Side-chain replacements in a minibinder against an Arthrobacter DUF4352 protein

The binder covers a surface made mostly of loops, with small contributions from strands and a helix, on a DUF4352 domain-containing protein from an unclassified Arthrobacter. Many acidic side chains lie here, alongside arginines, aromatic rings and cysteines. The 73-residue minibinder meets them with its first two helices. Every structure and binding effect described here is computed, and none is measured.

Target sequence: MKKLFLPLVALSLIAAGCGTTDVQHAQEPVPSDTQEQTAKSLKSTLPPTATPTPTPSPTEKGYAEVGEPAEQGGVQMTVHSAANSPTVSLNQTNYRSGSGYETYTEVPAQTGGHYVIVTTTVKNNGKESMDLTCGWPIEVGLFDAEDRLFDPIDSLYEMKDNPQCNASLQPGFESQMSYGFLVPDGAKVLALAFRDTETEPSAEPAIVRLDLP

Starting binder: SLEYEFSKFAKGVINLIKEAVKVKEAGDEKELESFVSSILKDIEKFKKLQGIDDSYEGIKKLKKLTDELLIKN

Modelled complex:
Amino acid sequence: MKKLFLPLVALSLIAAGCGTTDVQHAQEPVPSDTQEQTAKSLKSTLPPTATPTPTPSPTEKGYAEVGEPAEQGGVQMTVHSAANSPTVSLNQTNYRSGSGYETYTEVPAQTGGHYVIVTTTVKNNGKESMDLTCGWPIEVGLFDAEDRLFDPIDSLYEMKDNPQCNASLQPGFESQMSYGFLVPDGAKVLALAFRDTETEPSAEPAIVRLDLP
Amino acid sequence: SLEYEFSKFAKGVINLIKEAVKVKEAGDEKELESFVSSILKDIEKFKKLQGIDDSYEGIKKLKKLTDELLIKN
């Protein structure tokens, strides 16, 4: 259902095929790898790395703030801004975004709600390409003070300045990516959470605290 | 839950199909083939992530998920 991207309901994901239990076992990624290297890029001269087996354990990746990169699995996301808006700018034409024939319309939120627009940069630190708008490589949600989870709008590929549907973000590269969320008026949105869909369902998502009025 | 994950996956495929219609109407056959390939690849990825194989039981599970999604929408 909807807890934090389903890490807690990952069990239900895995139980979906009553014989698919092995998916449940990959519950925890590896720890963070940042500690030792901050101090000196050169203390490495000693065995520079005693070869810290990296590990990318994200166990210590709790909250990030706006402007700080956060990582979970092969996804690194840096939130640049989050803002309330009565509208979202969408391509509602029959032309592809980027064709030169499309136009963007300010689409109002449903009565009783408004949009939260979150702008990010996504870096692909994984091993395969990502289609950010149509390929579902990243589960993203907003949480409010009542512990409600809001999904993004379905038509991310129609948002102005987003990657085209079926575009490929190659490993090692990054892209701008905006997310729109419809939330009820009065919701006190606190954080964005995201998870690389290729990690086990029980993996903890990355959390980014948002600064919304 | 598998139903939640399937619904997000299905929406992604639906969006690929909607956009592919625009590609077809523009006459870009190479890009259309790319869309078809991506749809097939995404289906295979979902099956692998969820442990759904090509057996009769795997196919029945996918059909049940699809039917439930269509009823709820």
């Amino acid at each position: 259902m909807k807890k934090l991207f389903l890490p807690l309901v990952a069990l239900s994901l895995i139980a979906a095929g009553c014989g698919t239990t092995d998916v449940q076992h990959a519950q925890e990624p590896v720890p963070s790898d940042t500690q030792e290297q901050t101090a000196k890029s050169l203390k490495s001269t000693l065995p520079p790395t005693a070869t810290p087996t990296p590990t990318p354990s994200p166990t210590e990746k709790g909250y990030a703030e706006v402007g700080e990169p956060a990582e979970q699995g092969g996804v690194q996301m840096t939130v640049h801004s989050a803002a309330n808006s009565p509208t979202v700018s969408l391509n509602q034409t029959n032309y592809r975004s980027g064709s030169g024939y499309e136009t963007y319309t300010e689409v109002p939120a449903q009565t009783g709600g408004h949009y939260v627009i979150v702008t990010t940069t996504v870096k692909n630190n994984g091993k395969e390409s990502m289609d950010l708008t149509c390929g579902w490589p990243i589960e993203v949600g907003l949480f409010d003070a009542e512990d409600r989870l809001f999904d993004p709008i379905d038509s991310l590929y129609e948002m102005k300045d987003n990657p085209q549907c079926n575009a490929s973000l190659q490993p090692g590269f990054e892209s701008q990516m905006s997310y729109g969320f419809l939330v009820p008026d009065g919701a006190k949105v606190l954080a964005l959470a995201f998870r690389d869909t290729e990690t086990e369902p029980s993996a903890e998502p990355a959390i980014v605290r948002l600064d919304l009025p | 839950s598998l139903e939640y994950e399937f619904s997000k996956f299905a929406k992604g495929v639906i969006n690929l199909i909607k956009e592919a219609v625009k590609v077809k109407e523009a006459g870009d056959e190479k890009e259309l083939e790319s869309f078809v390939s991506s749809i097939l690849k995404d289906i295979e990825k979902f099956k692998k992530l969820q442990g759904i194989d090509d057996s009769y039981e795997g196919i029945k599970k996918l059909k049940k998920l699809t039917d439930e999604l269509l009823i709820k929408n």

Each design makes one replacement in the reference, the best binder so far, which is initially the starting sequence.

1. Binder E29, in helix 2, has no lasting contact with the target. What does E29->K do? Prediction: The replacement is predicted to strengthen binding, and this design becomes the reference. The pose shifts, but K29 makes no lasting contact either. A more positive binder may suit this acidic surface, though no direct interaction explains the gain.

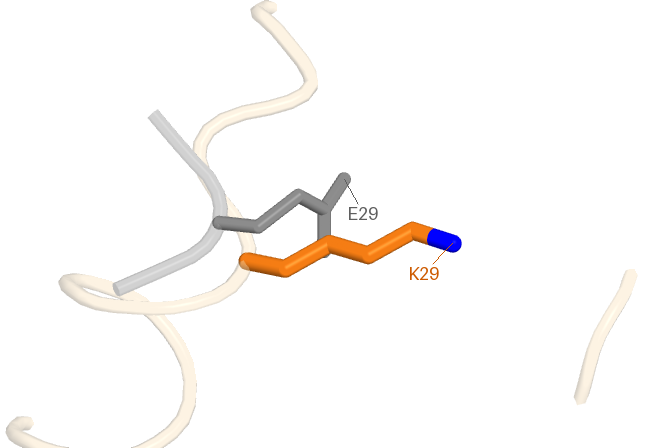
E29->K, with the old binder overlaid on the new pose and no target residue near enough to draw; close-ups show the old side chain in gray, the new in orange and target residues in blue. Dashes in these pictures mark polar contacts in a single prediction; only those that persist from model to model count as bonds in the text.

2. Binder L65 sits in helix 3 without a steady hold on the target. How does L65->P fare? Prediction: The modelled interaction gets weaker, so L65 stays. P65 has no steady partner, and binder K22 gains a hydrogen bond to the target's T93 backbone. However, binder Y4, E5 and K8 lose their polar links to target E139, R195 and D151, respectively. Proline interrupts helical hydrogen bonding and may disturb the fold that positions helix 1.

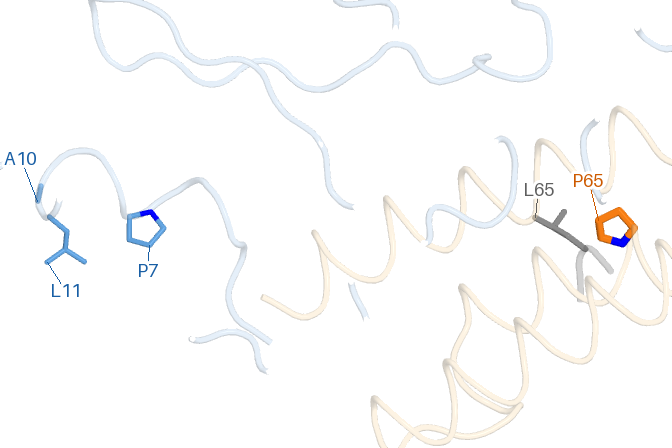
L65->P, with target P7, A10 and L11.

3. Binder S34, in helix 2, hydrogen-bonds to target N166. What follows from S34->N? Prediction: The replacement is predicted to be tolerated, with no clear change, and the reference keeps serine. N34 only grazes N166, which suggests that this hydrogen bond is dispensable.

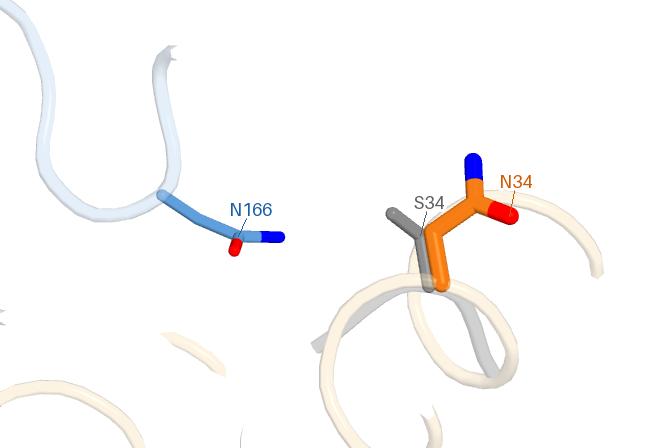
S34->N, with target N166.

4. In the reference, binder E25 in helix 1 hydrogen-bonds to target N94. What is the effect of E25->R? Prediction: Binding is predicted to weaken, and E25 is retained. R25 finds no regular partner, and binder K22 stops resting against target R96. Arginine cannot accept a hydrogen bond as glutamate does, which may account for the loss. Extra positive charge is evidently not favored everywhere.

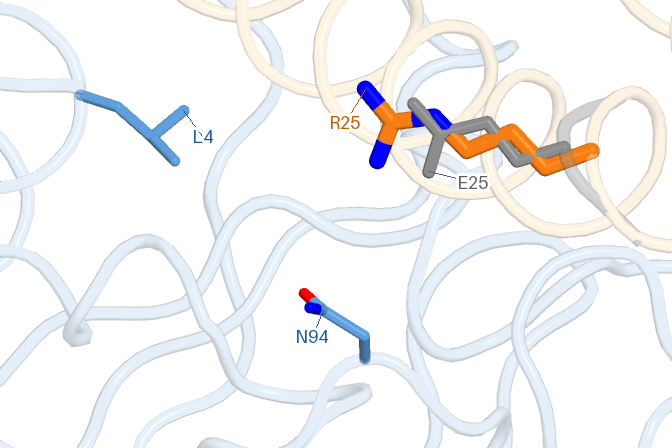
E25->R, with target L4 and N94.

5. Binder K64, in helix 3, makes no sustained target contact. What happens with K64->E? Prediction: The modelled interaction is about as strong as before, so the reference stands. E64 also stays clear of the target, probably explaining why the charge reversal matters little.

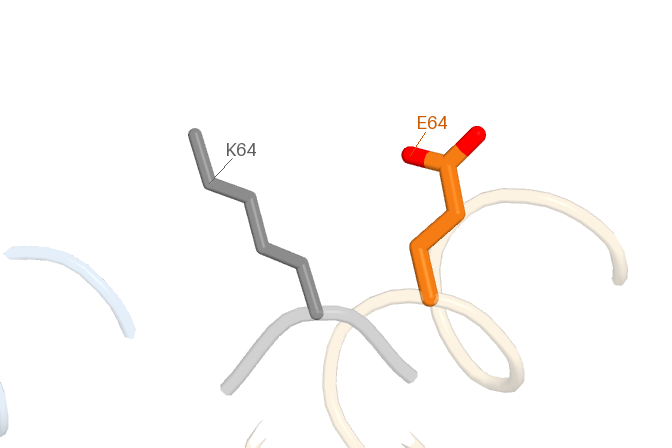
K64->E, with no target residue near enough to draw.

6. Binder L16, in helix 1, lies against target C134, C165 and N166. How does L16->I affect binding? Prediction: It is predicted to be severely damaging, and leucine stays. I16 still touches the cysteines but misses N166. The shifted pose also separates binder N15 from target C134 and K22 from target R96, and breaks the E5 salt bridge to target R195. Isoleucine branches next to the backbone, a shape that may seat helix 1 poorly.

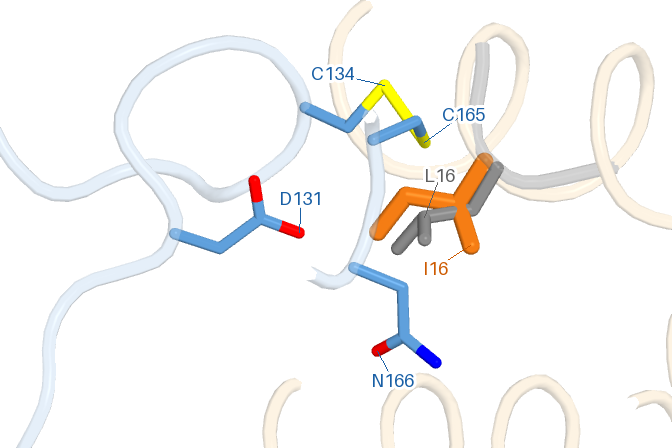
L16->I, with target D131, C134, C165 and N166.

7. Binder F35, in helix 2, rests on target R96, C165 and N166. What comes of F35->L? Prediction: The modelled interaction gets much weaker, so F35 remains. L35 reaches only N166. Binder E31 gains packing against target R96, while K22 loses it. The broad aromatic ring probably fills space beside the arginine that leucine cannot.

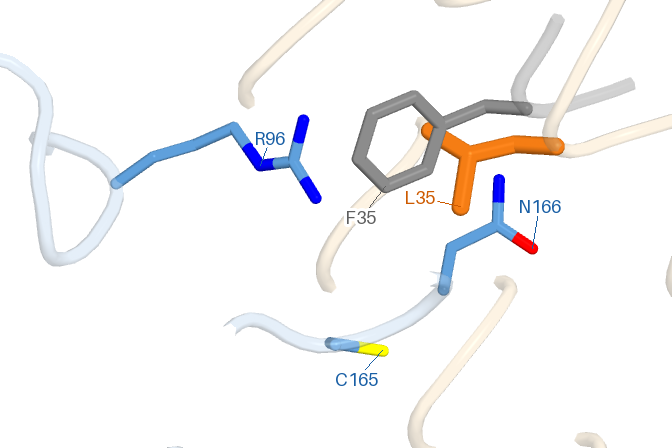
F35->L, with target R96, C165 and N166.

8. Binder E5, early in helix 1, forms a salt bridge with target R195 and touches P201. What does E5->R do? Prediction: It is predicted to be tolerated, leaving the reference unchanged. R5 gives up the salt bridge but still lies against P201. Packing of binder E19 on target R96 and of F35 on target C165 also lapses. Negative charge therefore appears optional here, perhaps because arginine's long chain preserves the proline contact.

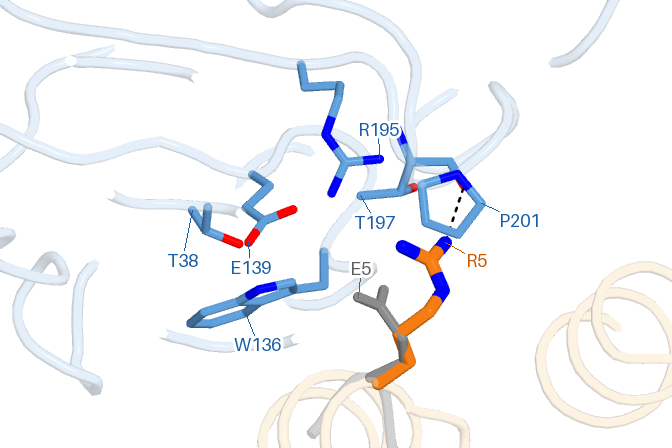
E5->R, with target W136, E139, R195 and P201 among the residues drawn.

9. Starting again from binder E5, with its contacts to target R195 and P201, how does E5->L fare? Prediction: This replacement is predicted to diminish binding and is dropped. The binder adopts a different pose, in which L5 has no stable contact. A shorter, nonpolar side chain seems unable to do what glutamate and arginine both do.

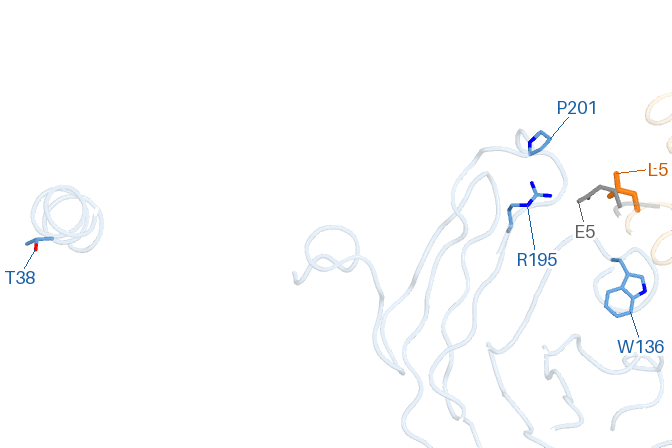
E5->L, with target T38, W136, R195 and P201.

10. Binder K22, in helix 1, lies along target N94 and R96 and forms a salt bridge with E158. What follows from K22->Y? Prediction: Binding is predicted to weaken sharply, so lysine stays. Y22 touches and hydrogen-bonds to N94 but loses R96 and E158. Binder Y4 gains a hydrogen bond to target D151, while other contacts lapse, including the K45 salt bridge to target E128. A rigid, neutral ring may be a poor substitute for a flexible, positive chain near E158.

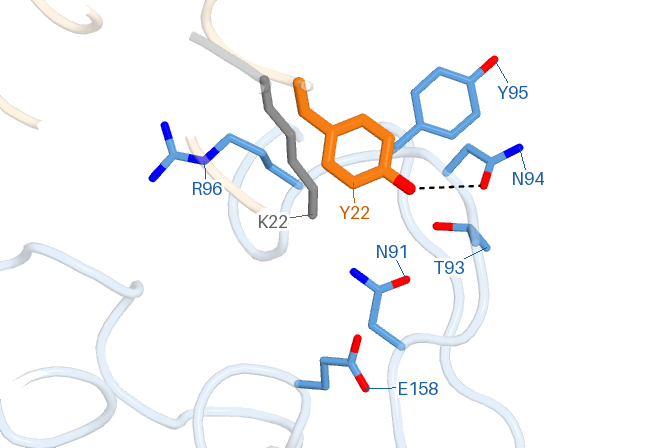
K22->Y, with target N94, Y95, R96 and E158 among the residues drawn.

11. Binder E5 still pairs with target R195 and touches P201. What is the effect of E5->A? Prediction: The replacement is predicted to be highly damaging, and E5 is kept. A5 holds neither partner. Binder Y4 switches its hydrogen bond from target E139 to D151, and the N15 contact with target C134 and K45 bridge to target E128 disappear. Taken with arginine and leucine, alanine suggests that position 5 needs a long, polar side chain that reaches P201.

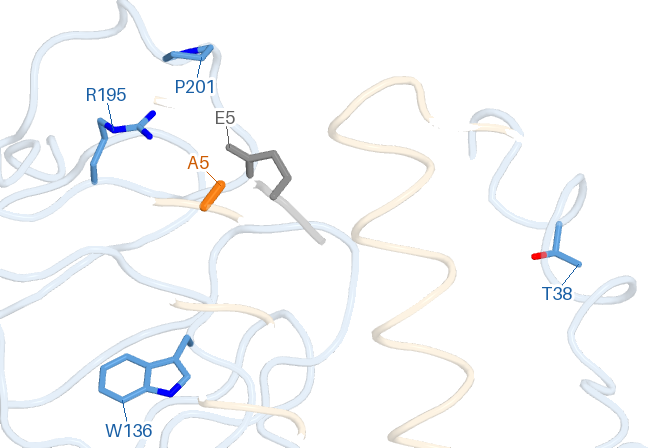
E5->A, with target T38, W136, R195 and P201.

12. Binder L16 contacts target C134, C165 and N166. What happens with L16->K? Prediction: This replacement is predicted to boost binding, and the design, carrying K29 and K16, becomes the reference. K16 keeps the cysteine contacts and reaches target D131, forming a salt bridge. That apparently outweighs lost packing by binder N15, E19 and F35. Lysine's unbranched stem can cover the cysteines while its charged tip meets the aspartate. Both lysine and isoleucine lose target N166, so that loss alone is unlikely to explain isoleucine's result.

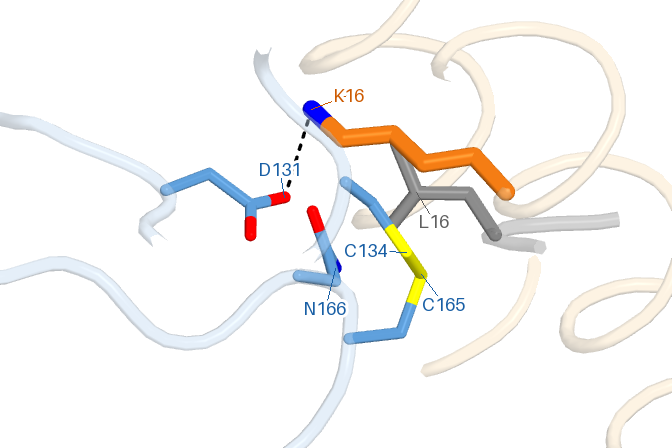
L16->K, with target D131, C134, C165 and N166.

13. In this reference, binder K22 rests against target N94 and R96. How does K22->M fare? Prediction: The modelled interaction gets far weaker, and K22 stays. M22 touches N94, R96 and also Y95, but the binder takes a different pose. Methionine and tyrosine both remove the positive charge, which may matter even though this reference lacks a steady bridge from K22 to target E158.

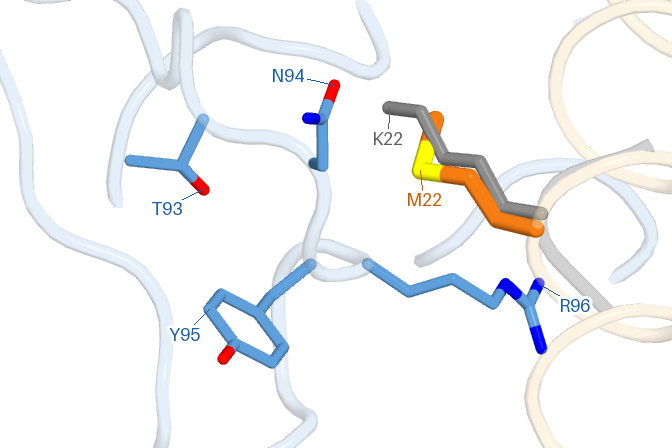
K22->M, with the old binder overlaid on the new pose and target T93, N94, Y95 and R96 drawn.

14. Binder K45, in helix 2, forms salt bridges with target E128 and E198 and lies against the latter. What does K45->V do? Prediction: It is predicted to diminish binding greatly, so K45 is retained. V45 has no lasting target contact, although binder K22 gains a hydrogen bond to the target's T93 backbone. Valine lacks both the reach and the charge to engage these glutamates, the likely cause of the loss.

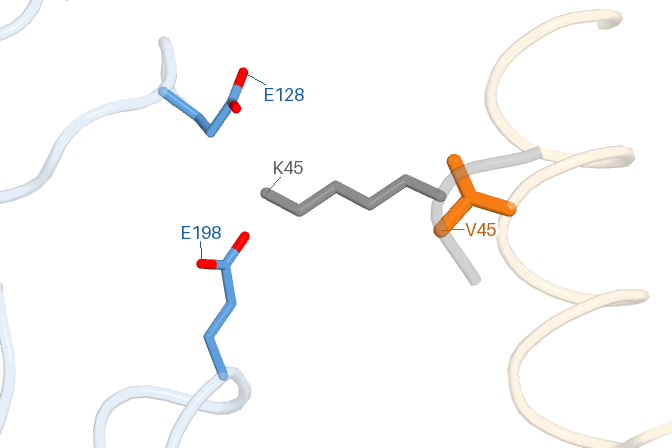
K45->V, with target E128 and E198.

15. Binder K24, in helix 1, has no regular target partner. What comes of K24->H? Prediction: Binding is predicted to weaken, and the reference holds. H24 has no regular partner either, while binder F35 and F46 gain packing on target C165 and W136, respectively. These contacts do not explain the result; reduced positive charge or a less stable helix might.

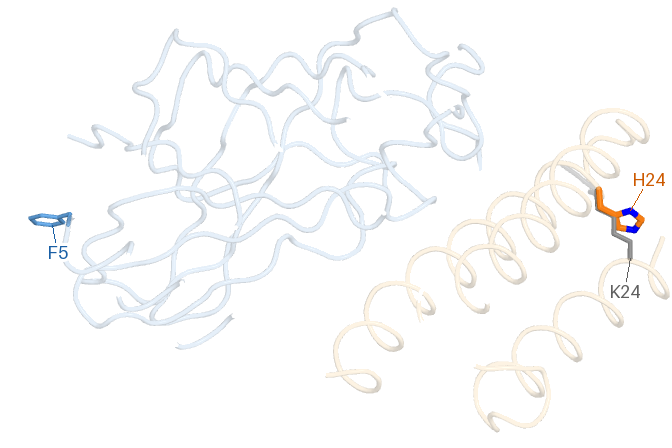
K24->H, with target F5.

16. Binder Y4, in helix 1, touches and hydrogen-bonds to target E139. What is the effect of Y4->D? Prediction: The replacement is predicted to be damaging, so tyrosine stays. D4 makes no sustained contact, though binder K8 picks up a salt bridge to E139. Aspartate probably suffers from its short reach and from bringing negative charge toward target E139 and D151.

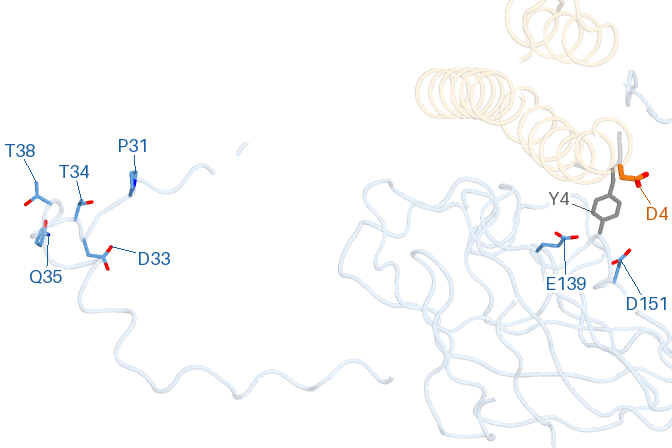
Y4->D, with target E139 and D151 among the residues drawn.

The best binder overall is design 12, which combines E29->K and L16->K. It is predicted to bind much more strongly than the starting sequence, and its interface is modelled with confidence.

Final binder: SLEYEFSKFAKGVINKIKEAVKVKEAGDKKELESFVSSILKDIEKFKKLQGIDDSYEGIKKLKKLTDELLIKN

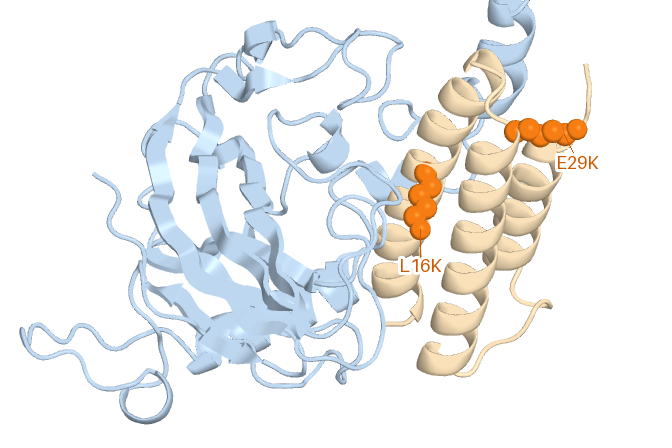
The final complex, with the target in pale blue, the binder in pale orange and the replaced side chains K16 and K29 as orange spheres.

The predictions favor a binder that offers this target long, charged side chains and well-placed aromatic rings. On binder helix 1, they favor tyrosine at 4 for target E139, glutamate or arginine at 5 to reach P201, and lysine at 16 to cover C134 and C165 and pair with D131. They also favor lysine at 22 beside target N94 and R96, and glutamate over arginine at 25. On helix 2, they favor phenylalanine at 35 against target R96 and N166, and lysine at 45 for E128 and E198. Lysines at 24 and 29 are preferred without a steady contact to explain why, while 34 and 64 accept the alternatives tried.

Further support in the final model comes from untested positions: binder K8 and K11 pair with target D151 and D154, binder E19 and E31 pair with target R96, and binder N15 and S38 hydrogen-bond to the target's D154 backbone and N166, respectively.

The predictions argue against aspartate at binder position 4, short or nonpolar side chains at 5, isoleucine at 16, neutral side chains at 22, leucine at 35, valine at 45 and proline within helix 3.